A binder for this site has to handle charge and grease side by side. The target, a DUF2237 domain-containing protein from Planctomycetaceae bacterium TMED10, presents a largely helical surface where arginines, a lysine and a glutamate lie next to hydrophobic side chains. Covering nonpolar surface is generally favorable, but a charged group that loses its water needs new partners.

The target sequence: MAEQKNVLGGPLQVCCTSPMAGYYRDGSCRVAAGMEARNTLCAEVTEDFLEFTRLRGNDLITPNAELDFPGLKPGDRYCLCPRNWNEAFKAGVAPPVVLEATHLDTLESIDLDDLQAHAIDGKANIQ

The starting binder, a 122-residue nanobody: QVQLQESGGGLVQAGGSLRLSCAVSGSISSINVMDWYRQAPGKQRELVASLNKGDVTFYADSVKGRFTITRDNAKNTVYLQMNSLKPEDTAVYYCHAERIVGPFDFITDEYWGQGTQVTVSS

Predicted starting complex, target first:
Amino acid sequence: MAEQKNVLGGPLQVCCTSPMAGYYRDGSCRVAAGMEARNTLCAEVTEDFLEFTRLRGNDLITPNAELDFPGLKPGDRYCLCPRNWNEAFKAGVAPPVVLEATHLDTLESIDLDDLQAHAIDGKANIQ
Amino acid sequence: QVQLQESGGGLVQAGGSLRLSCAVSGSISSINVMDWYRQAPGKQRELVASLNKGDVTFYADSVKGRFTITRDNAKNTVYLQMNSLKPEDTAVYYCHAERIVGPFDFITDEYWGQGTQVTVSS
């Protein structure tokens, strides 16, 4: 499988392993071969973001045993749909972004300048 | 389909009040969230207020305590009550709606009104 790239043009880094993120359940915001890109943006979620996105129908707080999803808490890292991040950005509640763990395809939807304005250090918070 | 028509904009003195209306037609029961956005000249469009099916609300920090979003289901109309208006509230205000159309992954359609001008003079 070809190495996938982040929004900086480097190799896509791990986003989060608790909960295990990504289509391949390896902690990376990868795009599956032959499938449309979905949850490509690695973010460190905040309380304000979690409440806002839940209001809009994206409930990331409630555990979902069917999907093996334990729910997120503020400070967790996870692969988000770029549309949900962009709505939060326009509301002034966008969470910090880990650029090195954010898939290059995110740039189809979101300007790099906007992502960079919310960037955090990807290595400092990997557990 | 969903169609949105704003009304109620105009010129108002600072400290005054104005109520915007958004008449909603079409597939109203499928709408998950209703929003008001605004855009001042040379600025990015920003979210001002949201109201979901469960009557949970969100307000931008710049308008908290001054603006109130409400819904009248009998009239299929969403309102934005704007009190204690300031010159910095001057913008075109847009009604916006989202409808969830996919079974998962939050696939949505969105709809915009044409906008209504609000001008707050000092």

Numbering runs sequentially along each chain and follows no antibody scheme. At the start, binder Asn32, Val33, Asp35, Ser50 and Glu98 surround target Arg56. Binder Leu47 and Phe58 cover target Phe52 and Ala91, CDR2 meets target Leu55, and CDR3 reaches target Arg38 and Arg83.

Structures and outcomes alike are computed, not measured, with each effect drawn from a comparison of predicted interfaces. Each step edits the incumbent, the best design so far.

## Step 1: D55G

The prediction for D55G is that binding stays about level. Neither the aspartate nor the glycine at this CDR2 position keeps a steady contact with the target, which may be why losing the charge matters so little. The starting design remains the incumbent.

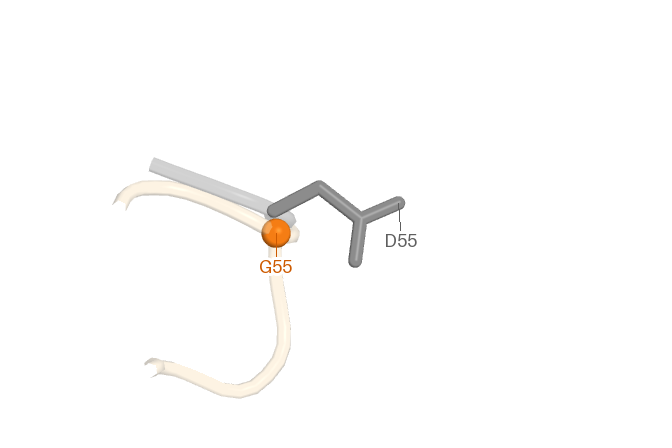
D55G, with no target residue near enough to draw; close-ups show the old side chain in gray, the new in orange and target residues in blue. Only one of the repeated predictions is pictured each time, with dashes for its possible hydrogen bonds; the discussion ignores those that don't recur across predictions.

## Step 2: N32V

The predicted affinity with N32V falls far below the incumbent's. Binder Asn32, in CDR1, hydrogen-bonds to the backbone of target Arg56, whereas the variant cannot be placed reliably on the target. Valine lacks the amide and branches close to the backbone, and either difference could be responsible. Asn32 stays.

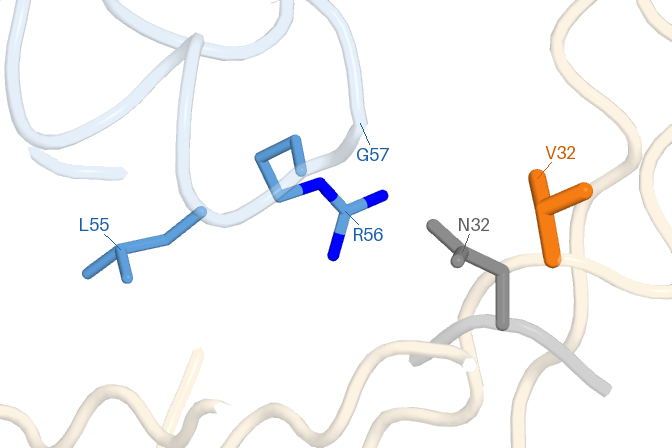
N32V beside target Leu55, Arg56 and Gly57.

## Step 3: V56T

The V56T variant is predicted to bind more tightly than the incumbent. Threonine keeps valine's shape while swapping a methyl for a hydroxyl, and this CDR2 residue rests against target Leu55 both before and after. Over in CDR3, the backbone of binder Phe106 gains a hydrogen bond to target Arg83, though the local contacts do not explain the improvement. V56T is carried forward.

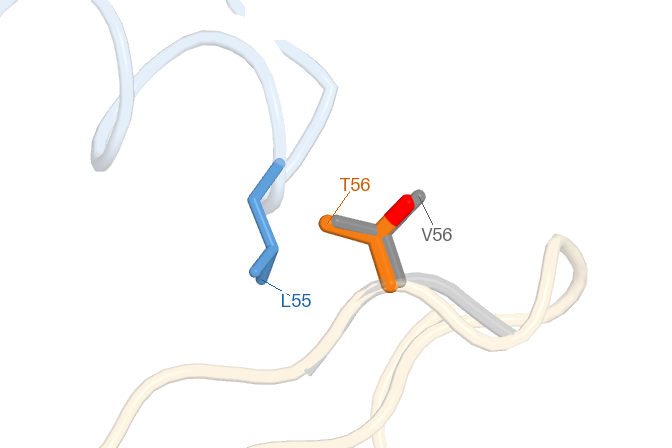
V56T beside target Leu55.

## Step 4: D105F/F106L

Modelled binding by the D105F/F106L variant trails the incumbent's by a wide margin. In the incumbent's CDR3, Asp105 only grazes target Arg83, while Phe106 bonds to it through the backbone. The variant has no dependable bound arrangement. Losing an acid near arginines or reshaping the loop could be to blame, but the edits cannot be separated, and both are dropped.

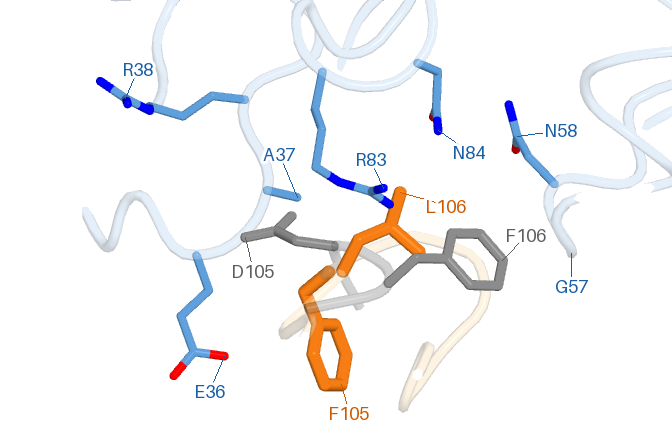
D105F/F106L laid onto the earlier design's pose, near target residues including Arg38, Asn58, Arg83 and Asn84.

## Step 5: S50K

S50K is expected to make the nanobody bind far worse. Binder Ser50, in CDR2, offers its small hydroxyl as a hydrogen-bond partner for target Arg56. With lysine, no convincing complex emerges. The longer side chain probably crowds the arginine, and its positive charge may add repulsion. Ser50 stays.

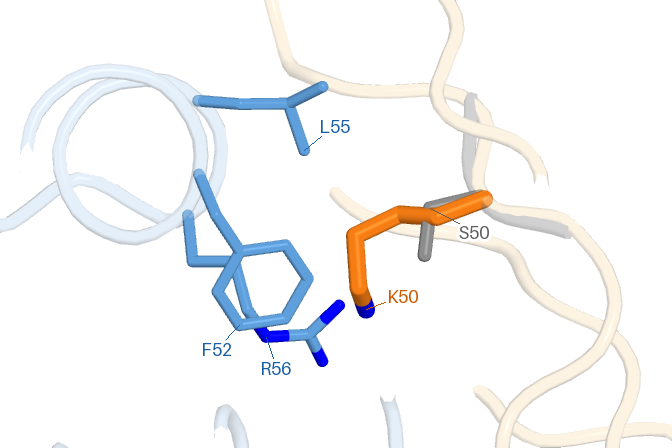
S50K laid onto the earlier design's pose, with target Phe52, Leu55 and Arg56.

## Step 6: V33K/F58Y

For V33K/F58Y, computed binding is sharply down. Binder Val33, in CDR1, lies against target Arg56, and binder Phe58, in CDR2, covers target Phe52, Ala91 and Val93. The variant's placement is uncertain. A positive charge beside arginine and a hydroxyl on a nonpolar patch are both plausible liabilities, but neither is tested alone. Neither edit is kept.

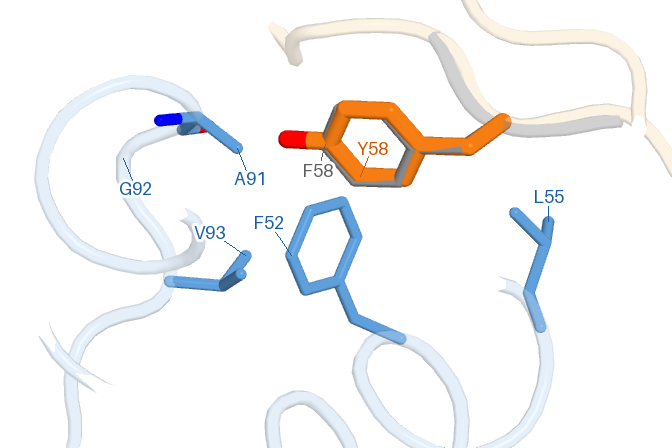
F58Y laid onto the earlier design's pose, near target residues including Phe52, Ala91 and Val93.

## Step 7: D35E/I100L

The affinity predicted for D35E/I100L lags far behind the incumbent's. Binder Asp35, in CDR1, forms a salt bridge with target Arg56, while binder Ile100, in CDR3, just brushes target Arg56 and Gly57. The variant yields no trustworthy contacts. Glutamate's extra methylene may misplace the charge, although this pair alone cannot show which edit matters. The incumbent stands.

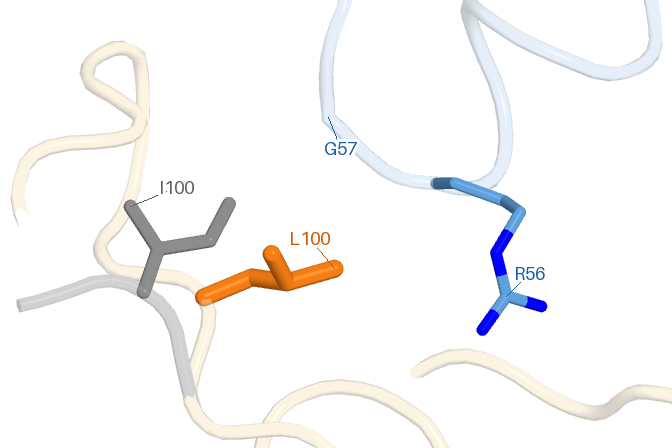
I100L laid onto the earlier design's pose, with target Arg56 and Gly57.

## Step 8: S50I

The S50I variant is modelled as binding much less tightly than the incumbent. Isoleucine cannot reproduce the hydrogen bond from binder Ser50 to target Arg56, and the binder finds no clear position. Since isoleucine is neutral, trouble here does not require a positive charge: bulk or the missing hydroxyl seems sufficient. The edit is dropped.

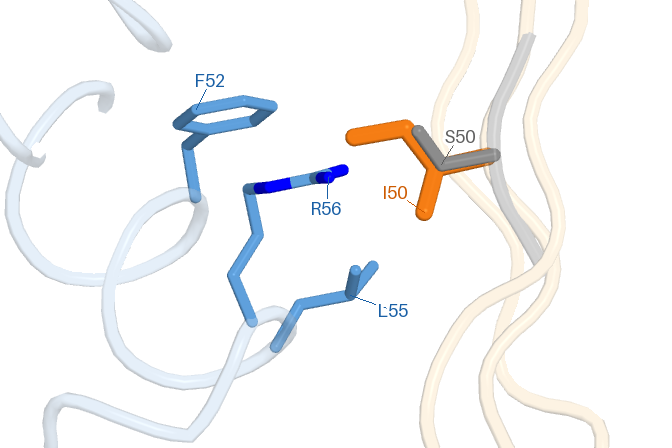
S50I laid onto the earlier design's pose, with target Phe52, Leu55 and Arg56.

## Step 9: N52D

Predicted binding by the N52D variant falls far short of the incumbent's. Binder Asn52, in CDR2, touches target Leu55 and hydrogen-bonds to its backbone. Aspartate has nearly the same shape, yet leaves the complex poorly defined. It is charged and lacks the amide's hydrogen-bond donor, so it would be a poor match if the partner is a backbone carbonyl. Asn52 stays.

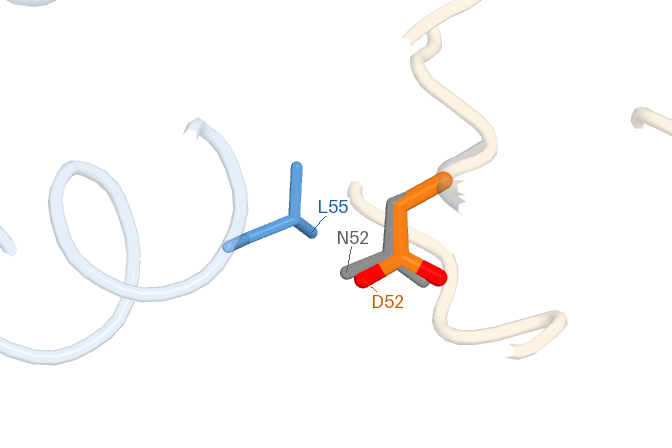
N52D laid onto the earlier design's pose, with target Leu55.

## Step 10: F58W

F58W makes predicted binding far worse. Binder Phe58 sits on the nonpolar patch of target Phe52, Ala91 and Val93, and with tryptophan there is no reliable fit. Being aromatic is apparently not enough, perhaps because the double ring is too large for the space. The incumbent keeps Phe58.

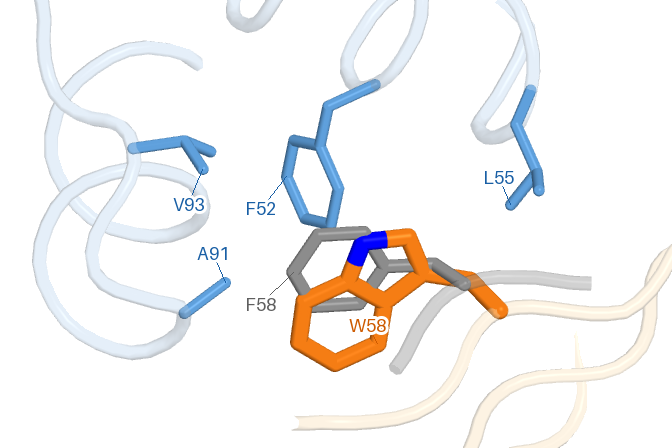
F58W beside target Phe52, Leu55, Ala91 and Val93.

## Step 11: D35A/T108P

The call for D35A/T108P is a steep drop in predicted binding. Alanine removes the carboxylate that pairs binder Asp35 with target Arg56. Proline constrains the CDR3 backbone where binder Thr108 lightly touches target Arg83. No credible bound structure results. The lost salt bridge is the natural suspect, but proline may contribute, and both edits are discarded.

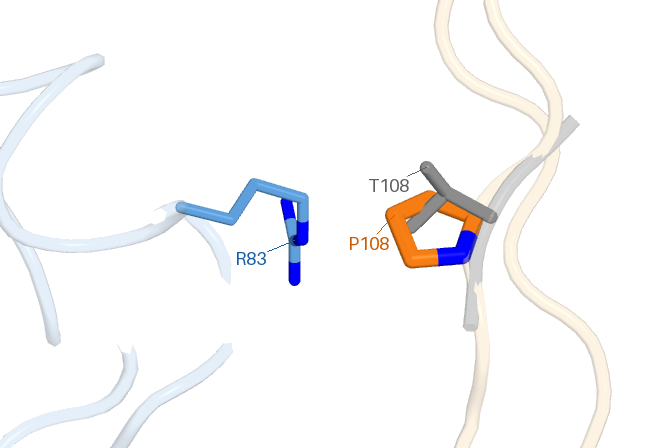
T108P laid onto the earlier design's pose, with target Arg83.

## Step 12: E98M

The predicted affinity with E98M exceeds the incumbent's. Binder Glu98, in CDR3, makes salt bridges with target Arg56 and Arg83, but also sits near the like charge of target Glu87. Methionine gives up both bridges and packs against target Arg56. It plausibly relieves repulsion and avoids the cost of stripping water from a carboxylate, so judge a salt bridge together with its neighbors.

Binder Asn32 also loses its hydrogen bond to the backbone of target Arg56, suggesting that this bond alone does not explain step 2. E98M joins V56T in the incumbent.

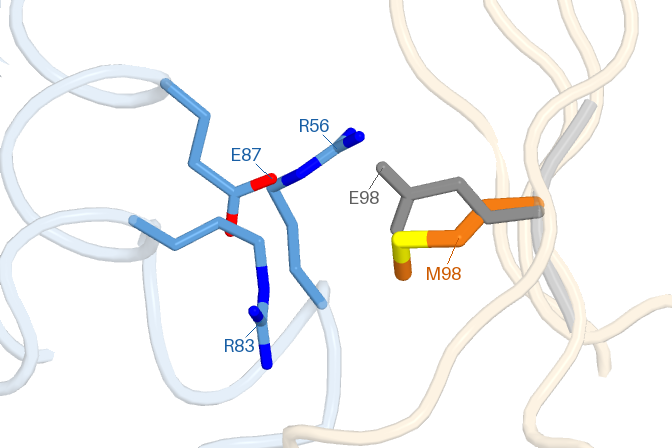
E98M beside target Arg56, Arg83 and Glu87.

## Step 13: D35N

The D35N variant is expected to bind far less tightly than the incumbent. Asparagine roughly preserves the size of binder Asp35 but cannot form its salt bridge with target Arg56, and the binder's placement becomes unreliable. This single edit points to the charge itself as important. Asp35 stays.

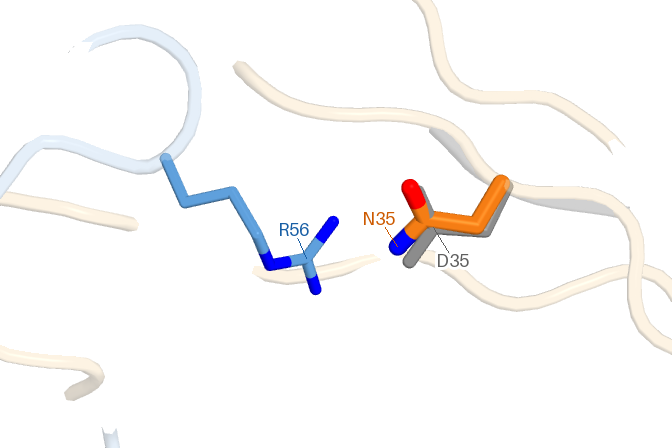
D35N laid onto the earlier design's pose, with target Arg56.

## Step 14: T57E

Computed binding by the T57E variant resembles the incumbent's. At this CDR2 position, threonine and glutamate alike only skim target Leu55, so the added charge probably has little to interact with. The edit is not carried forward.

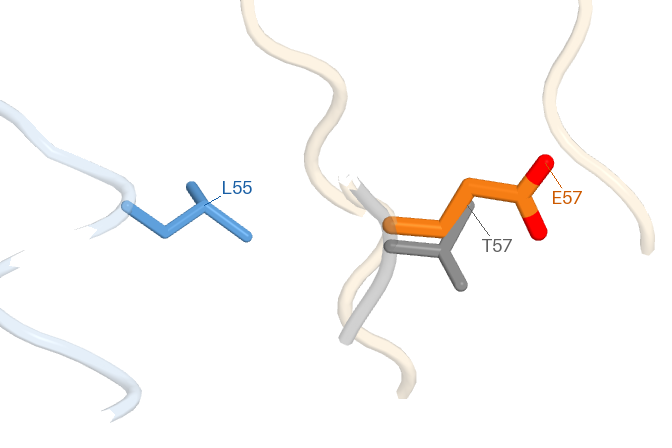
T57E beside target Leu55.

## Step 15: S50N

S50N is predicted to make the nanobody bind much worse. The hydrogen bond from binder Ser50 to target Arg56 gives way to an ill-defined complex, even though asparagine is polar too. Charged, nonpolar and polar replacements have now fared alike. All are larger than serine, which suggests a tight space suited to a small hydroxyl. Ser50 is retained.

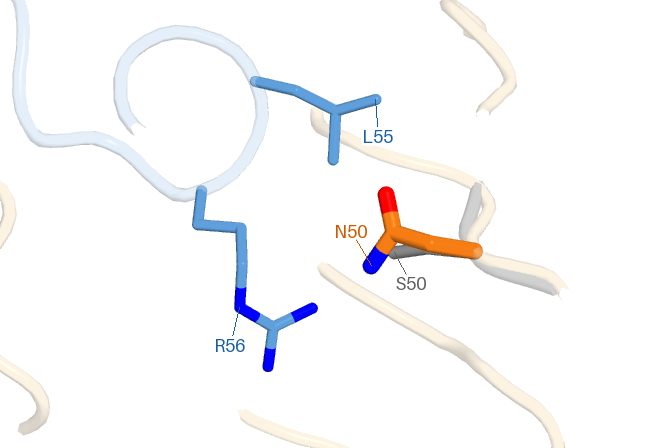
S50N laid onto the earlier design's pose, with target Leu55 and Arg56.

## Step 16: D35E

With D35E alone, modelled binding is far down. Glutamate keeps the charge that binder Asp35 presents to target Arg56, yet the variant has no secure placement. Read with step 13, this suggests that the salt bridge depends on reach as well as charge. It also means that step 7 need not count against I100L. The incumbent is unchanged.

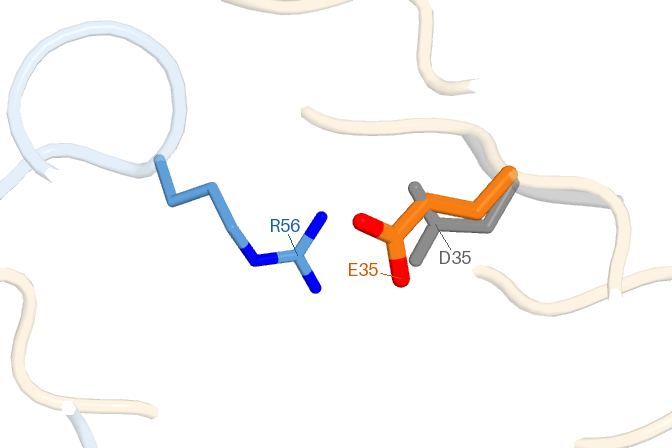
D35E laid onto the earlier design's pose, with target Arg56.

## Step 17: D105I/F106I

The computed affinity with D105I/F106I trails the incumbent's. Binder position 105 has no lasting target contact before or after, and the faint touch of binder Phe106 on target Arg83 disappears with isoleucine. So small a change in contacts hardly explains the decline, and a shift in CDR3 shape or charge may be involved. Neither edit is kept.

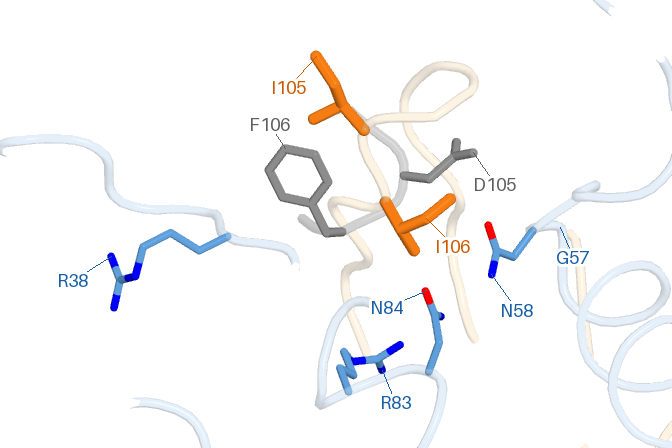
D105I/F106I beside target Arg38, Gly57, Asn58, Arg83 and Asn84.

## Step 18: F104I/F106Y

The F104I/F106Y variant is predicted to bind more tightly than the incumbent. Binder position 104 makes no steady contact in either form. Where binder Phe106 only grazes target Arg83, Tyr106 nestles against target Arg56, Asn58, Arg83, Asn84 and Glu87. It hydrogen-bonds to target Glu87 and the backbone of target Arg56, while its own backbone bonds to target Arg83.

Tyrosine's hydroxyl plausibly anchors the ring among these polar groups. The contacts point toward F106Y, but no variant separates it from F104I. Both are carried forward.

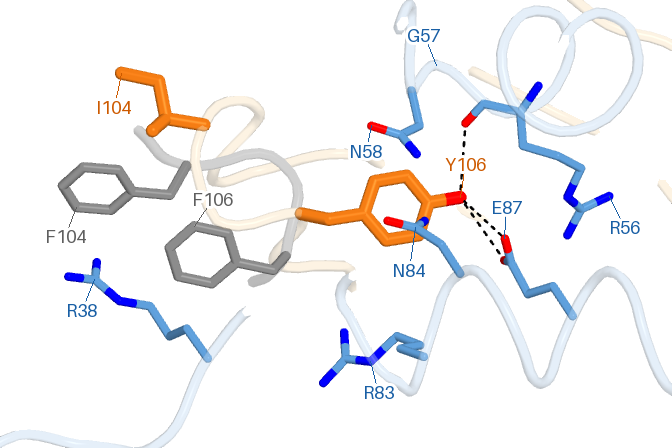
F104I/F106Y near target residues including Arg56, Asn58, Arg83, Asn84 and Glu87.

## What this target wants

The best design overall carries V56T/E98M/F104I/F106Y. Its interface is modelled with confidence, and it is predicted to bind far better than the start.

Its sequence: QVQLQESGGGLVQAGGSLRLSCAVSGSISSINVMDWYRQAPGKQRELVASLNKGDTTFYADSVKGRFTITRDNAKNTVYLQMNSLKPEDTAVYYCHAMRIVGPIDYITDEYWGQGTQVTVSS

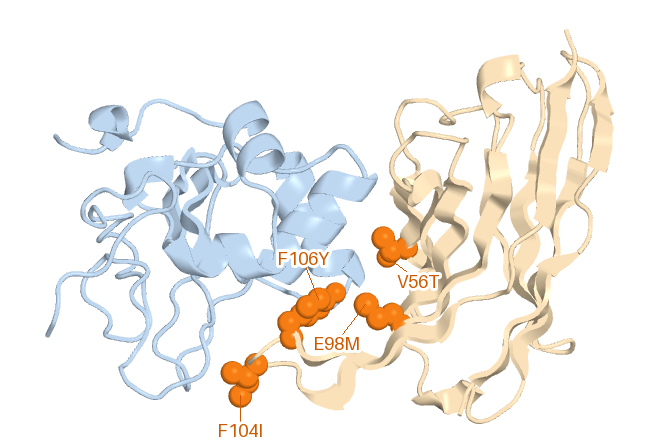
The whole final complex, with the target pale blue, the binder pale orange and side chains that differ from the start as orange spheres.

The predictions favor a closely fitted surround for target Arg56: a short acid at binder position 35, a small hydroxyl at 50, and nonpolar packing from Val33 and Met98. At binder position 98, near target Glu87, methionine is preferred to a second acid.

On the hydrophobic patch, they favor binder Phe58 over target Phe52, Ala91 and Val93, with the neutral, polar Asn52 and Thr56 of the binder against target Leu55. Binder framework residues Tyr37 and Leu47 add contacts around target Lys90, though neither is varied. In CDR3, the favored design sets Tyr106 among target Arg56, Arg83 and Glu87, while binder Asp105 pairs with target Arg38 and binder Thr108 bonds to target Arg83.

In the binder, the predictions argue against enlarging Ser50 or Phe58, lengthening or neutralizing Asp35, making Asn52 acidic, or replacing Asn32 with valine. The edits tried at peripheral binder positions 55 and 57 change little, but around target Arg56 even one extra methylene can carry a large predicted cost.